Student: What is the starting design, and how does it sit on its target?

The target, a DUF924 domain-containing protein from Gammaproteobacteria: MQYKDVLDFWFNELEVKDWFAKNLDLDEQIRQRFGKLHQSAVQCELYSWREMPEGRLAEIIVLDQFSRNLYRDSAKAFAADALALALAQQAVQLGEDNKLTSEQKSFLYMPICIASPC

The starting nanobody, numbered sequentially along its chain: QVQLVESGGGLAQAGGSLRLSCAASGRTSDIRIMAWFRQPPGKEREFVAAGDWIVGVTYYADSVKGRFTISRDNAKNTVYLQMNSLKPEDTAVYYCAAFKDLFIAADYDKAYWGQGTQVTVSS

Co-folded model of the target and the binder:
Amino acid sequence: MQYKDVLDFWFNELEVKDWFAKNLDLDEQIRQRFGKLHQSAVQCELYSWREMPEGRLAEIIVLDQFSRNLYRDSAKAFAADALALALAQQAVQLGEDNKLTSEQKSFLYMPICIASPC
Amino acid sequence: QVQLVESGGGLAQAGGSLRLSCAASGRTSDIRIMAWFRQPPGKEREFVAAGDWIVGVTYYADSVKGRFTISRDNAKNTVYLQMNSLKPEDTAVYYCAAFKDLFIAADYDKAYWGQGTQVTVSS
Repeated sequence: MQYKDVLDFWFNELEVKDWFAKNLDLDEQIRQRFGKLHQSAVQCELYSWREMPEGRLAEIIVLDQFSRNLYRDSAKAFAADALALALAQQAVQLGEDNKLTSEQKSFLYMPICIASPC
Repeated sequence: QVQLVESGGGLAQAGGSLRLSCAASGRTSDIRIMAWFRQPPGKEREFVAAGDWIVGVTYYADSVKGRFTISRDNAKNTVYLQMNSLKPEDTAVYYCAAFKDLFIAADYDKAYWGQGTQVTVSS
């Protein structure tokens, strides 16, 4: 599983409406396809993805977005928030966010709340 | 803690235009994303458009892309939906929504919603 598989899924396979809808079938697709990857992400095993701006973004999407899909209505949905936040902050501090599209930046910055501008 | 009030709905002819407004009040500093949804007669509420103004990016459902434009007043508490080239299929109650963040598959049920404004497009 490569970080490009996550990006292709999120930005190319999904429609924009899928980001704005509760969809249990989508949740099941994420679980079956990326569930093992999510376990690796929360154990910090995807650190090699941080060599590329898109890899940093993909890791953050797995930790931040997929957690919500996998653990809907559970506190576990938020268990990786601190890790996702730290990775987003580091990407911004290193200027790696400037190498991404505006659409990609929207998701890179998502762990950073509105009270934590970069 | 956030109140949203839509206005600007009404009757239009196919091919015509309408402009919807959504005024936000209350604890608006908690809002990152403002969006428009619609509920066609007998159907579920569906996404129309959203704006993330921290990044300066807008999102559109494929069915409205190129016809509708979401924008924000520089005063920051009002968003607009400019609806051009209207079709009868655009007939719906339009709702303004506000989200703390884009964790949207999980956060949809926790959004702030307006009461809605009716848009009717006749042939």

Tutor: All structures and binding effects here come from computation, not measurement. The nanobody lies across a largely helical surface. Its framework residues F37 and F47, with A50, Y59 and I104, gather around the target's F20. In CDR2, D52 and Y59 hydrogen-bond to the target's S106. R32 in CDR1 reaches the target's Y109, M110 and I114, while F103 in CDR3 rests against the target's Q65, R68 and M110. This design is the first template for mutations.

Student: What does D30Q/D52G/F103Y do?

Tutor: It scores below the template, and the pose shifts. Glycine at 52 gives up the hydrogen bond to the target's S106, and Y103 trades the target's Q65 and M110 for F78. Position 30 makes no lasting contact either way. The lost bond may matter, but these mutations can't be judged separately.

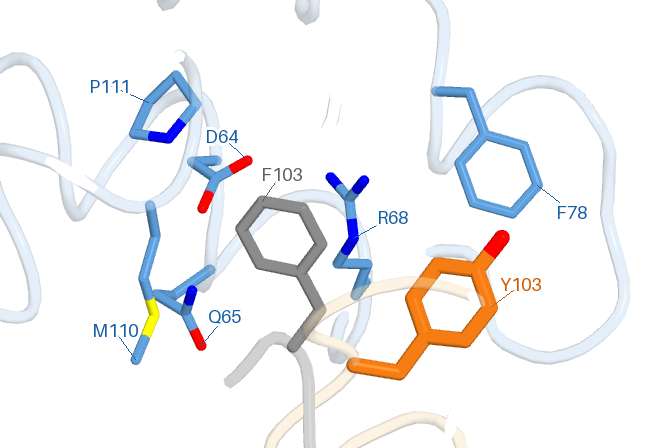
F103Y near the target's Q65, R68, F78 and M110, with the old side chain gray, the new one orange and target residues blue. Here and below, any dashes link polar atoms that lie close in one sampled model; the description keeps to bonds found in a majority of the models.

Student: And Y59G/D101K/F103I?

Tutor: This variant is predicted to bind worse. Y59 covers the target's V16, W19, F20 and E103 and bonds to S106, whereas glycine only grazes V16. I103 leaves the phenylalanine's partners for the target's F20, and position 101 stays marginal. Removing the tyrosine ring is a plausible cause, though it isn't isolated.

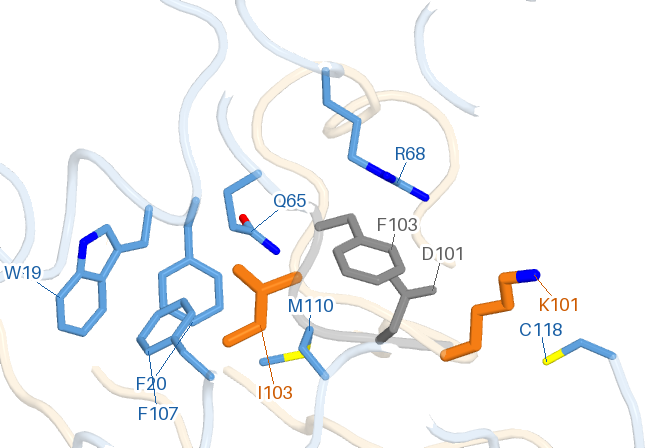
F103I and D101K, with the target's F20, Q65, R68 and M110.

Student: How does D30S/L102E fare?

Tutor: It scores level with the template. Position 30 still has no steady partner. L102 only brushes the target's M110, and glutamate just brushes M110 and R68, so there seems little to lose in this pose.

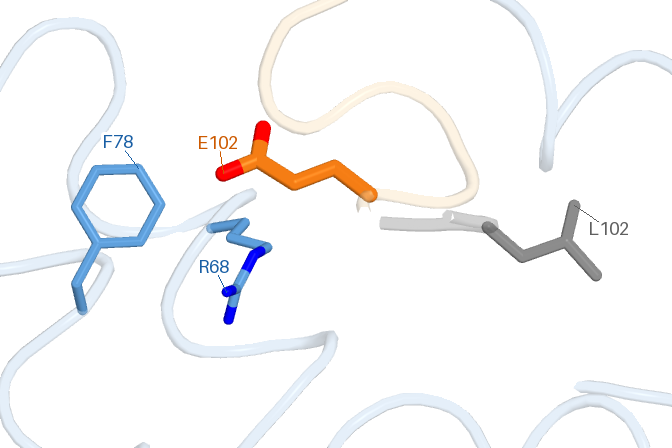
L102E near the target's R68 and F78, with the old binder laid onto the new pose.

Student: What about D107P in CDR3?

Tutor: Predicted binding is about unchanged. Proline meets the target's K22 and R72, where aspartate had no stable contact, but the binder's D109 loses its salt bridge to K22. The gain and loss may cancel.

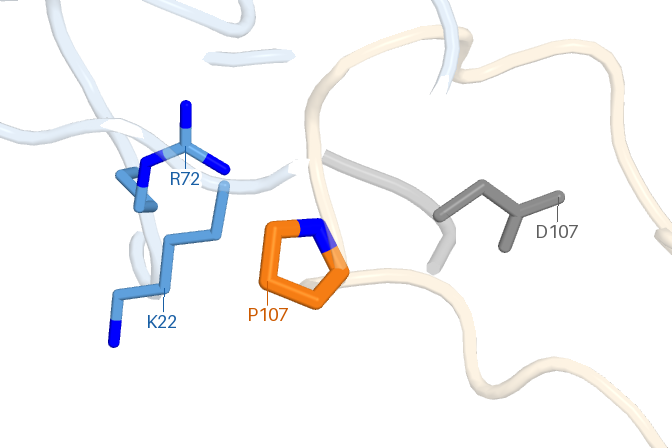
D107P beside the target's K22 and R72.

Student: And S29I in CDR1?

Tutor: It ties with the template. Serine skims the target's I114, and isoleucine leans on P117 instead, a nonpolar contact that apparently adds little.

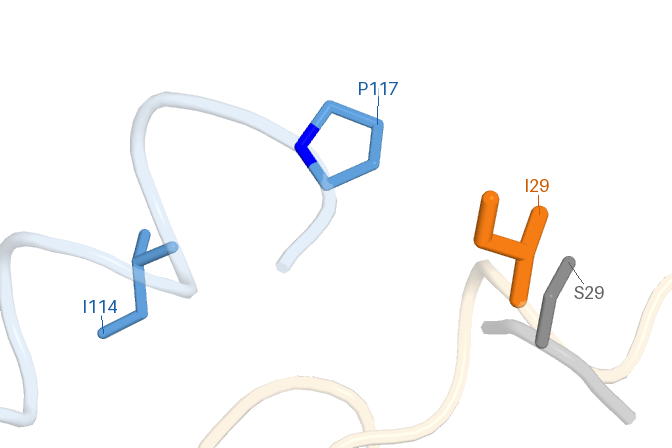
S29I with the target's I114 and P117.

Student: What happens with F103M?

Tutor: The score hardly moves. Methionine keeps the contact with the target's R68 and lets go of Q65 and M110, which suggests the ring is dispensable here.

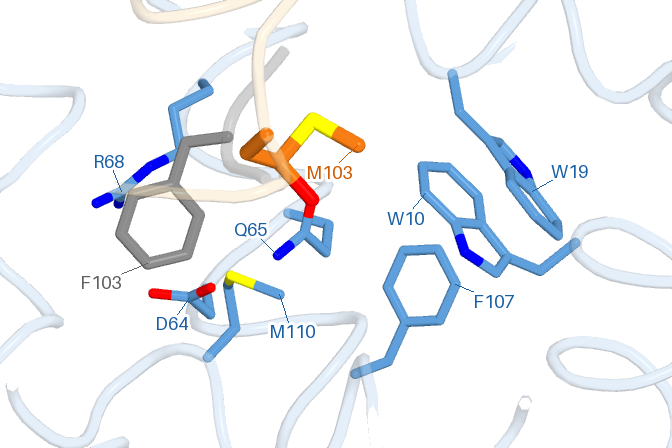
F103M among the target's Q65, R68 and M110.

Student: How about R32L/D101G/F103N?

Tutor: That variant scores above the template and replaces it. N103 touches the target's W10 and hydrogen-bonds to Q65 and N69, as suits a small amide among polar groups. L32 gives up arginine's contacts, including a bond to the backbone of the target's Y109, and settles against C113. G101 remains marginal. Meanwhile the binder's I54 gains the target's S106, Y109 and M110, though Y59 loses its bond to S106. No single mutation can take the credit.

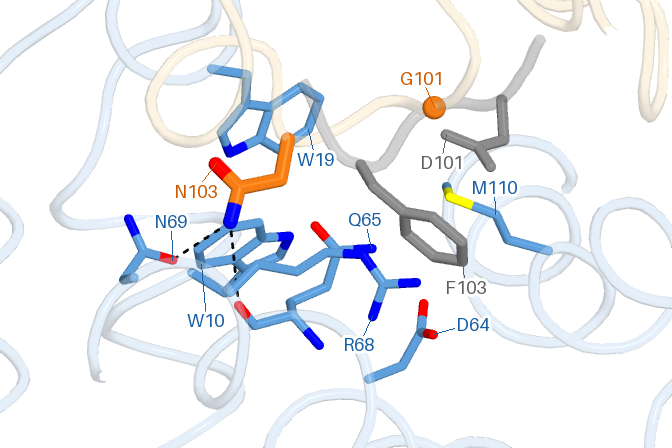
F103N and D101G, with the target's W10, Q65, N69 and M110.

Student: What does W53R do on this new template?

Tutor: It makes no real difference to the score. This CDR2 tryptophan has no steady contact, and arginine only just reaches the target's C118, so the position appears peripheral.

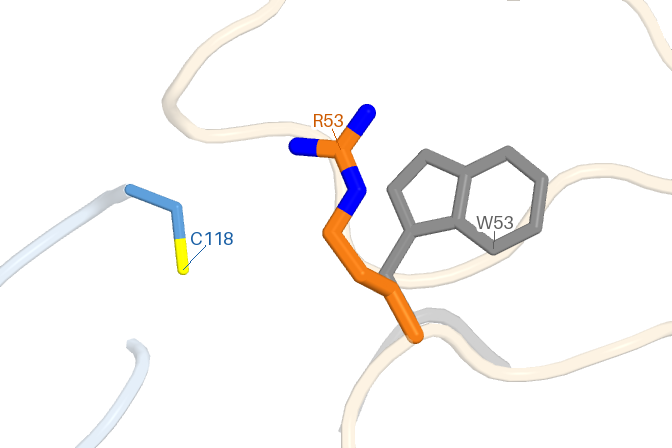
W53R near the target's C118.

Student: And I33V?

Tutor: The two designs score alike. Either CDR1 side chain merely grazes the target's F20. A bond from the backbone of the binder's N103 to the target's Q65 disappears without evident cost.

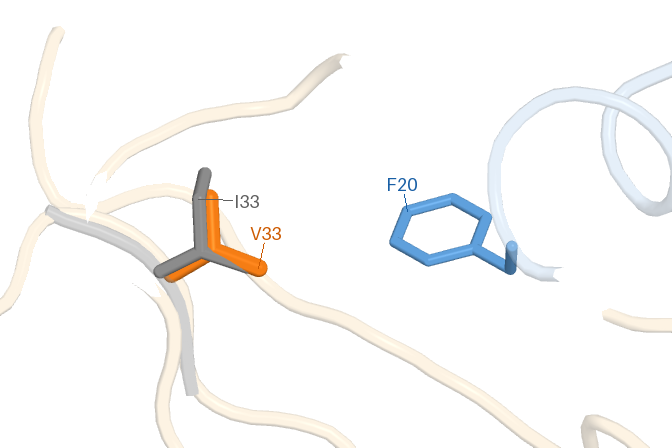
I33V beside the target's F20.

Student: What comes of V57N/D107P?

Tutor: It is predicted to bind better, and both mutations enter the template. In CDR2, valine simply rests against the target's S102; asparagine keeps that contact and hydrogen-bonds to S102, its backbone and S106. P107 has no steady partner. Elsewhere, the binder's L32 gains the target's I114, and Y108 gains F78, while I104 swaps a backbone bond with the target's W19 for one with R72. Since D107P alone was neutral on the earlier template, pairing an amide with serine hydroxyls is the likelier explanation, although the proline could help shape CDR3.

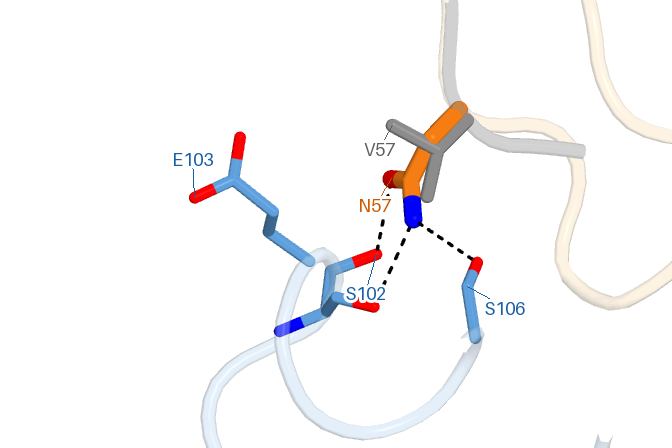
V57N with the target's S102, E103 and S106.

Student: And N103V/D109E?

Tutor: This one scores about even with the template. Valine gives up asparagine's hydrogen bonds to the target's Q65, N69 and R72 and lies against F20 instead. The binder's E109 keeps aspartate's salt bridge, by now with the target's R68, but loses F78. The contacts don't readily explain the tie, which warns against treating those hydrogen bonds as essential.

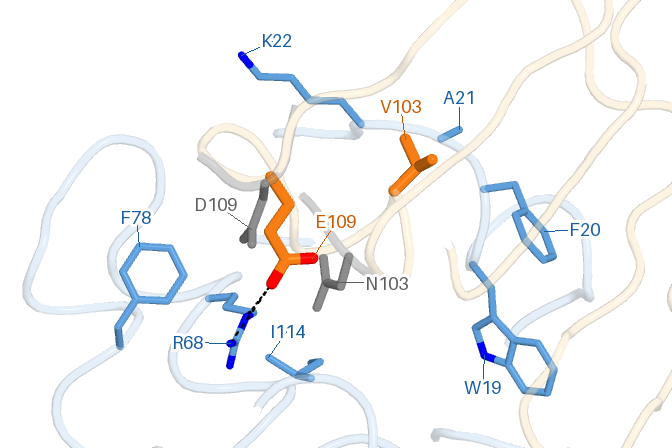
N103V and D109E, with the target's F20, R68 and F78.

Student: How does L32P/I54V compare?

Tutor: It falls below the template in score. Leucine sits against the target's C113 and I114, while proline only skims M110 and C113. The shorter valine keeps the target's Y109 and C113 and adds C118, but loses S106 and M110. Together they probably cover this nonpolar patch less well.

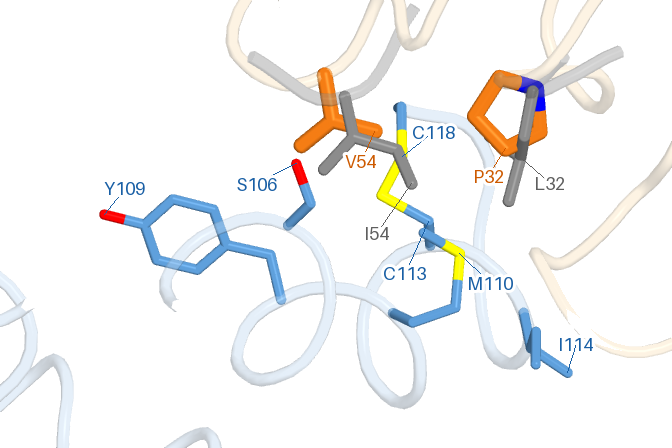
I54V and L32P, with the target's S106, Y109, M110, C113 and I114.

Student: What about L102F in CDR3?

Tutor: Predicted binding is better, and this becomes the template. The leucine now lies among the target's W19, F20, F107 and M110. Phenylalanine keeps F20, F107 and M110 and exchanges W19 for S106, while the binder's A106 gains contact with the target's D73. This mutation stands alone, so the credit is its own; a flat nonpolar ring probably fills the aromatic pocket more snugly.

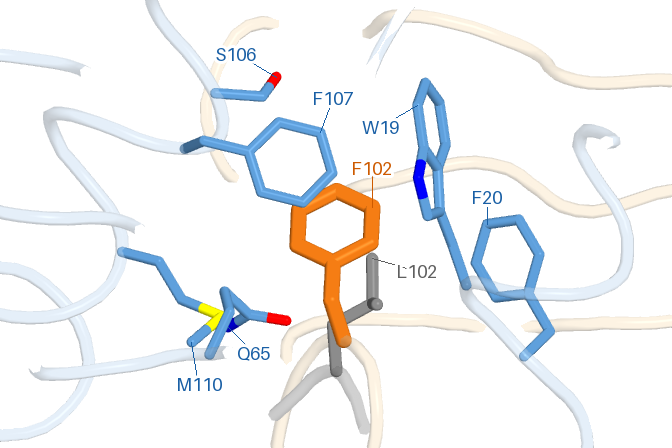
L102F among the target's W19, F20, S106, F107 and M110.

Student: And F102W/D109R?

Tutor: The variant scores below the template. Tryptophan stays in the pocket and bonds to the target's S106, but the binder's N57 loses its own bond there and Y59 loses the target's F20. Arginine at 109 forfeits the salt bridge to the target's R68 and puts a positive charge near K22. Crowding, charge reversal or both could be responsible.

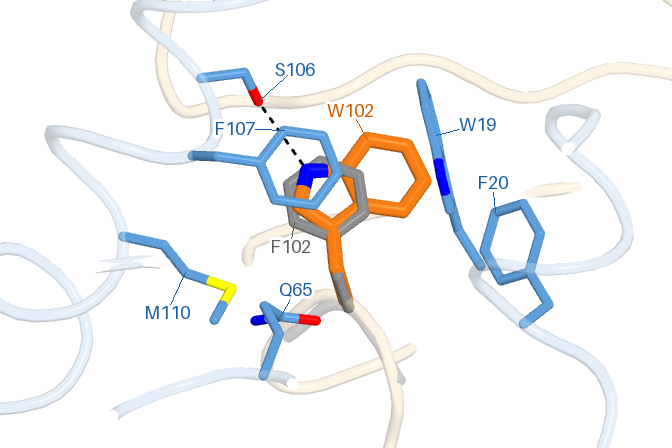
F102W among the target's W19, F20, S106, F107 and M110.

Student: What does I54F/K100R give?

Tutor: Its predicted binding matches the template's, near enough. F54 covers the same target residues as isoleucine: S106, Y109, M110 and C113. In CDR3, R100 keeps lysine's contact with the target's I114 and adds a bond to its backbone, without apparent benefit.

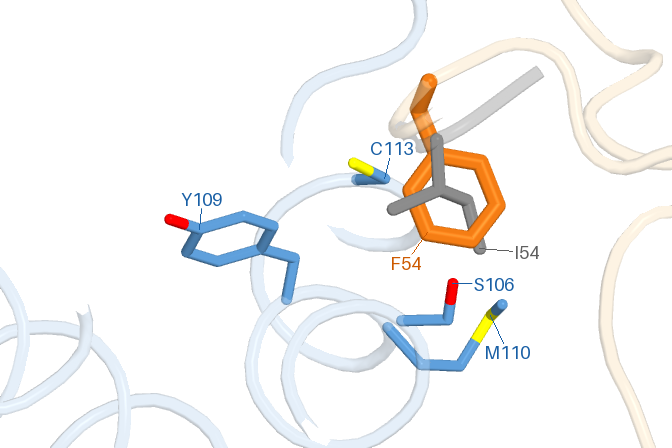
I54F against the target's S106, Y109, M110 and C113.

Student: And F102R?

Tutor: It is predicted to bind worse. Arginine still reaches the target's F20, F107 and M110 and bonds to S106, but the binder's N57, N103 and A106 lose bonds to the target's S106, Q65 and D73, respectively. A charge probably sits poorly in this nonpolar pocket. Glutamate was tolerated on the starting design, but there it lay outside the pocket.

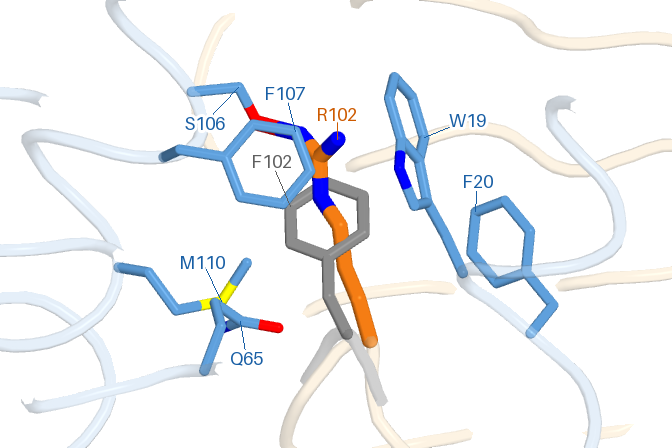
F102R among the target's F20, S106, F107 and M110.

Student: Which design comes out best overall?

Tutor: The one carrying R32L/V57N/D101G/L102F/F103N/D107P. It scores far above the starting design, and its interface is predicted with confidence.

Its sequence: QVQLVESGGGLAQAGGSLRLSCAASGRTSDILIMAWFRQPPGKEREFVAAGDWIVGNTYYADSVKGRFTISRDNAKNTVYLQMNSLKPEDTAVYYCAAFKGFNIAAPYDKAYWGQGTQVTVSS

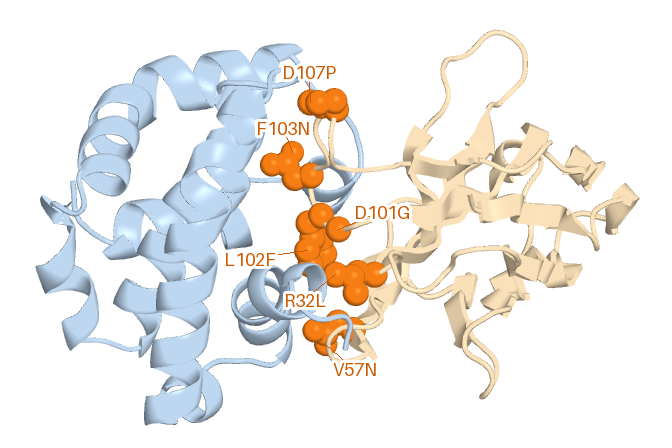
The whole final complex, with the target pale blue, the binder pale orange and side chains that differ from the start as orange spheres.

Student: So what does this target want from a binder?

Tutor: The predictions favor a nonpolar core with polar partners around it. The clearest preference is phenylalanine at binder position 102, against the target's F20, F107 and M110, with the binder's F37, F47 and Y59 also enclosing F20. Sizeable nonpolar side chains at 32 and 54 suit the target's patch from Y109 to I114.

Around that core, the predictions favor hydrogen-bonding groups at binder positions 52 and 57, facing the target's serines, and an acid at 109, facing the target's R68. Asparagine fits at binder position 103, though valine is tolerated alongside D109E. Positions 29, 33 and 53 appear permissive.

Avoid arginine at binder position 102. On weaker evidence, because they came in combinations, also avoid glycine at 52 or 59, proline at 32 with valine at 54, and tryptophan at 102 with a positive charge at 109.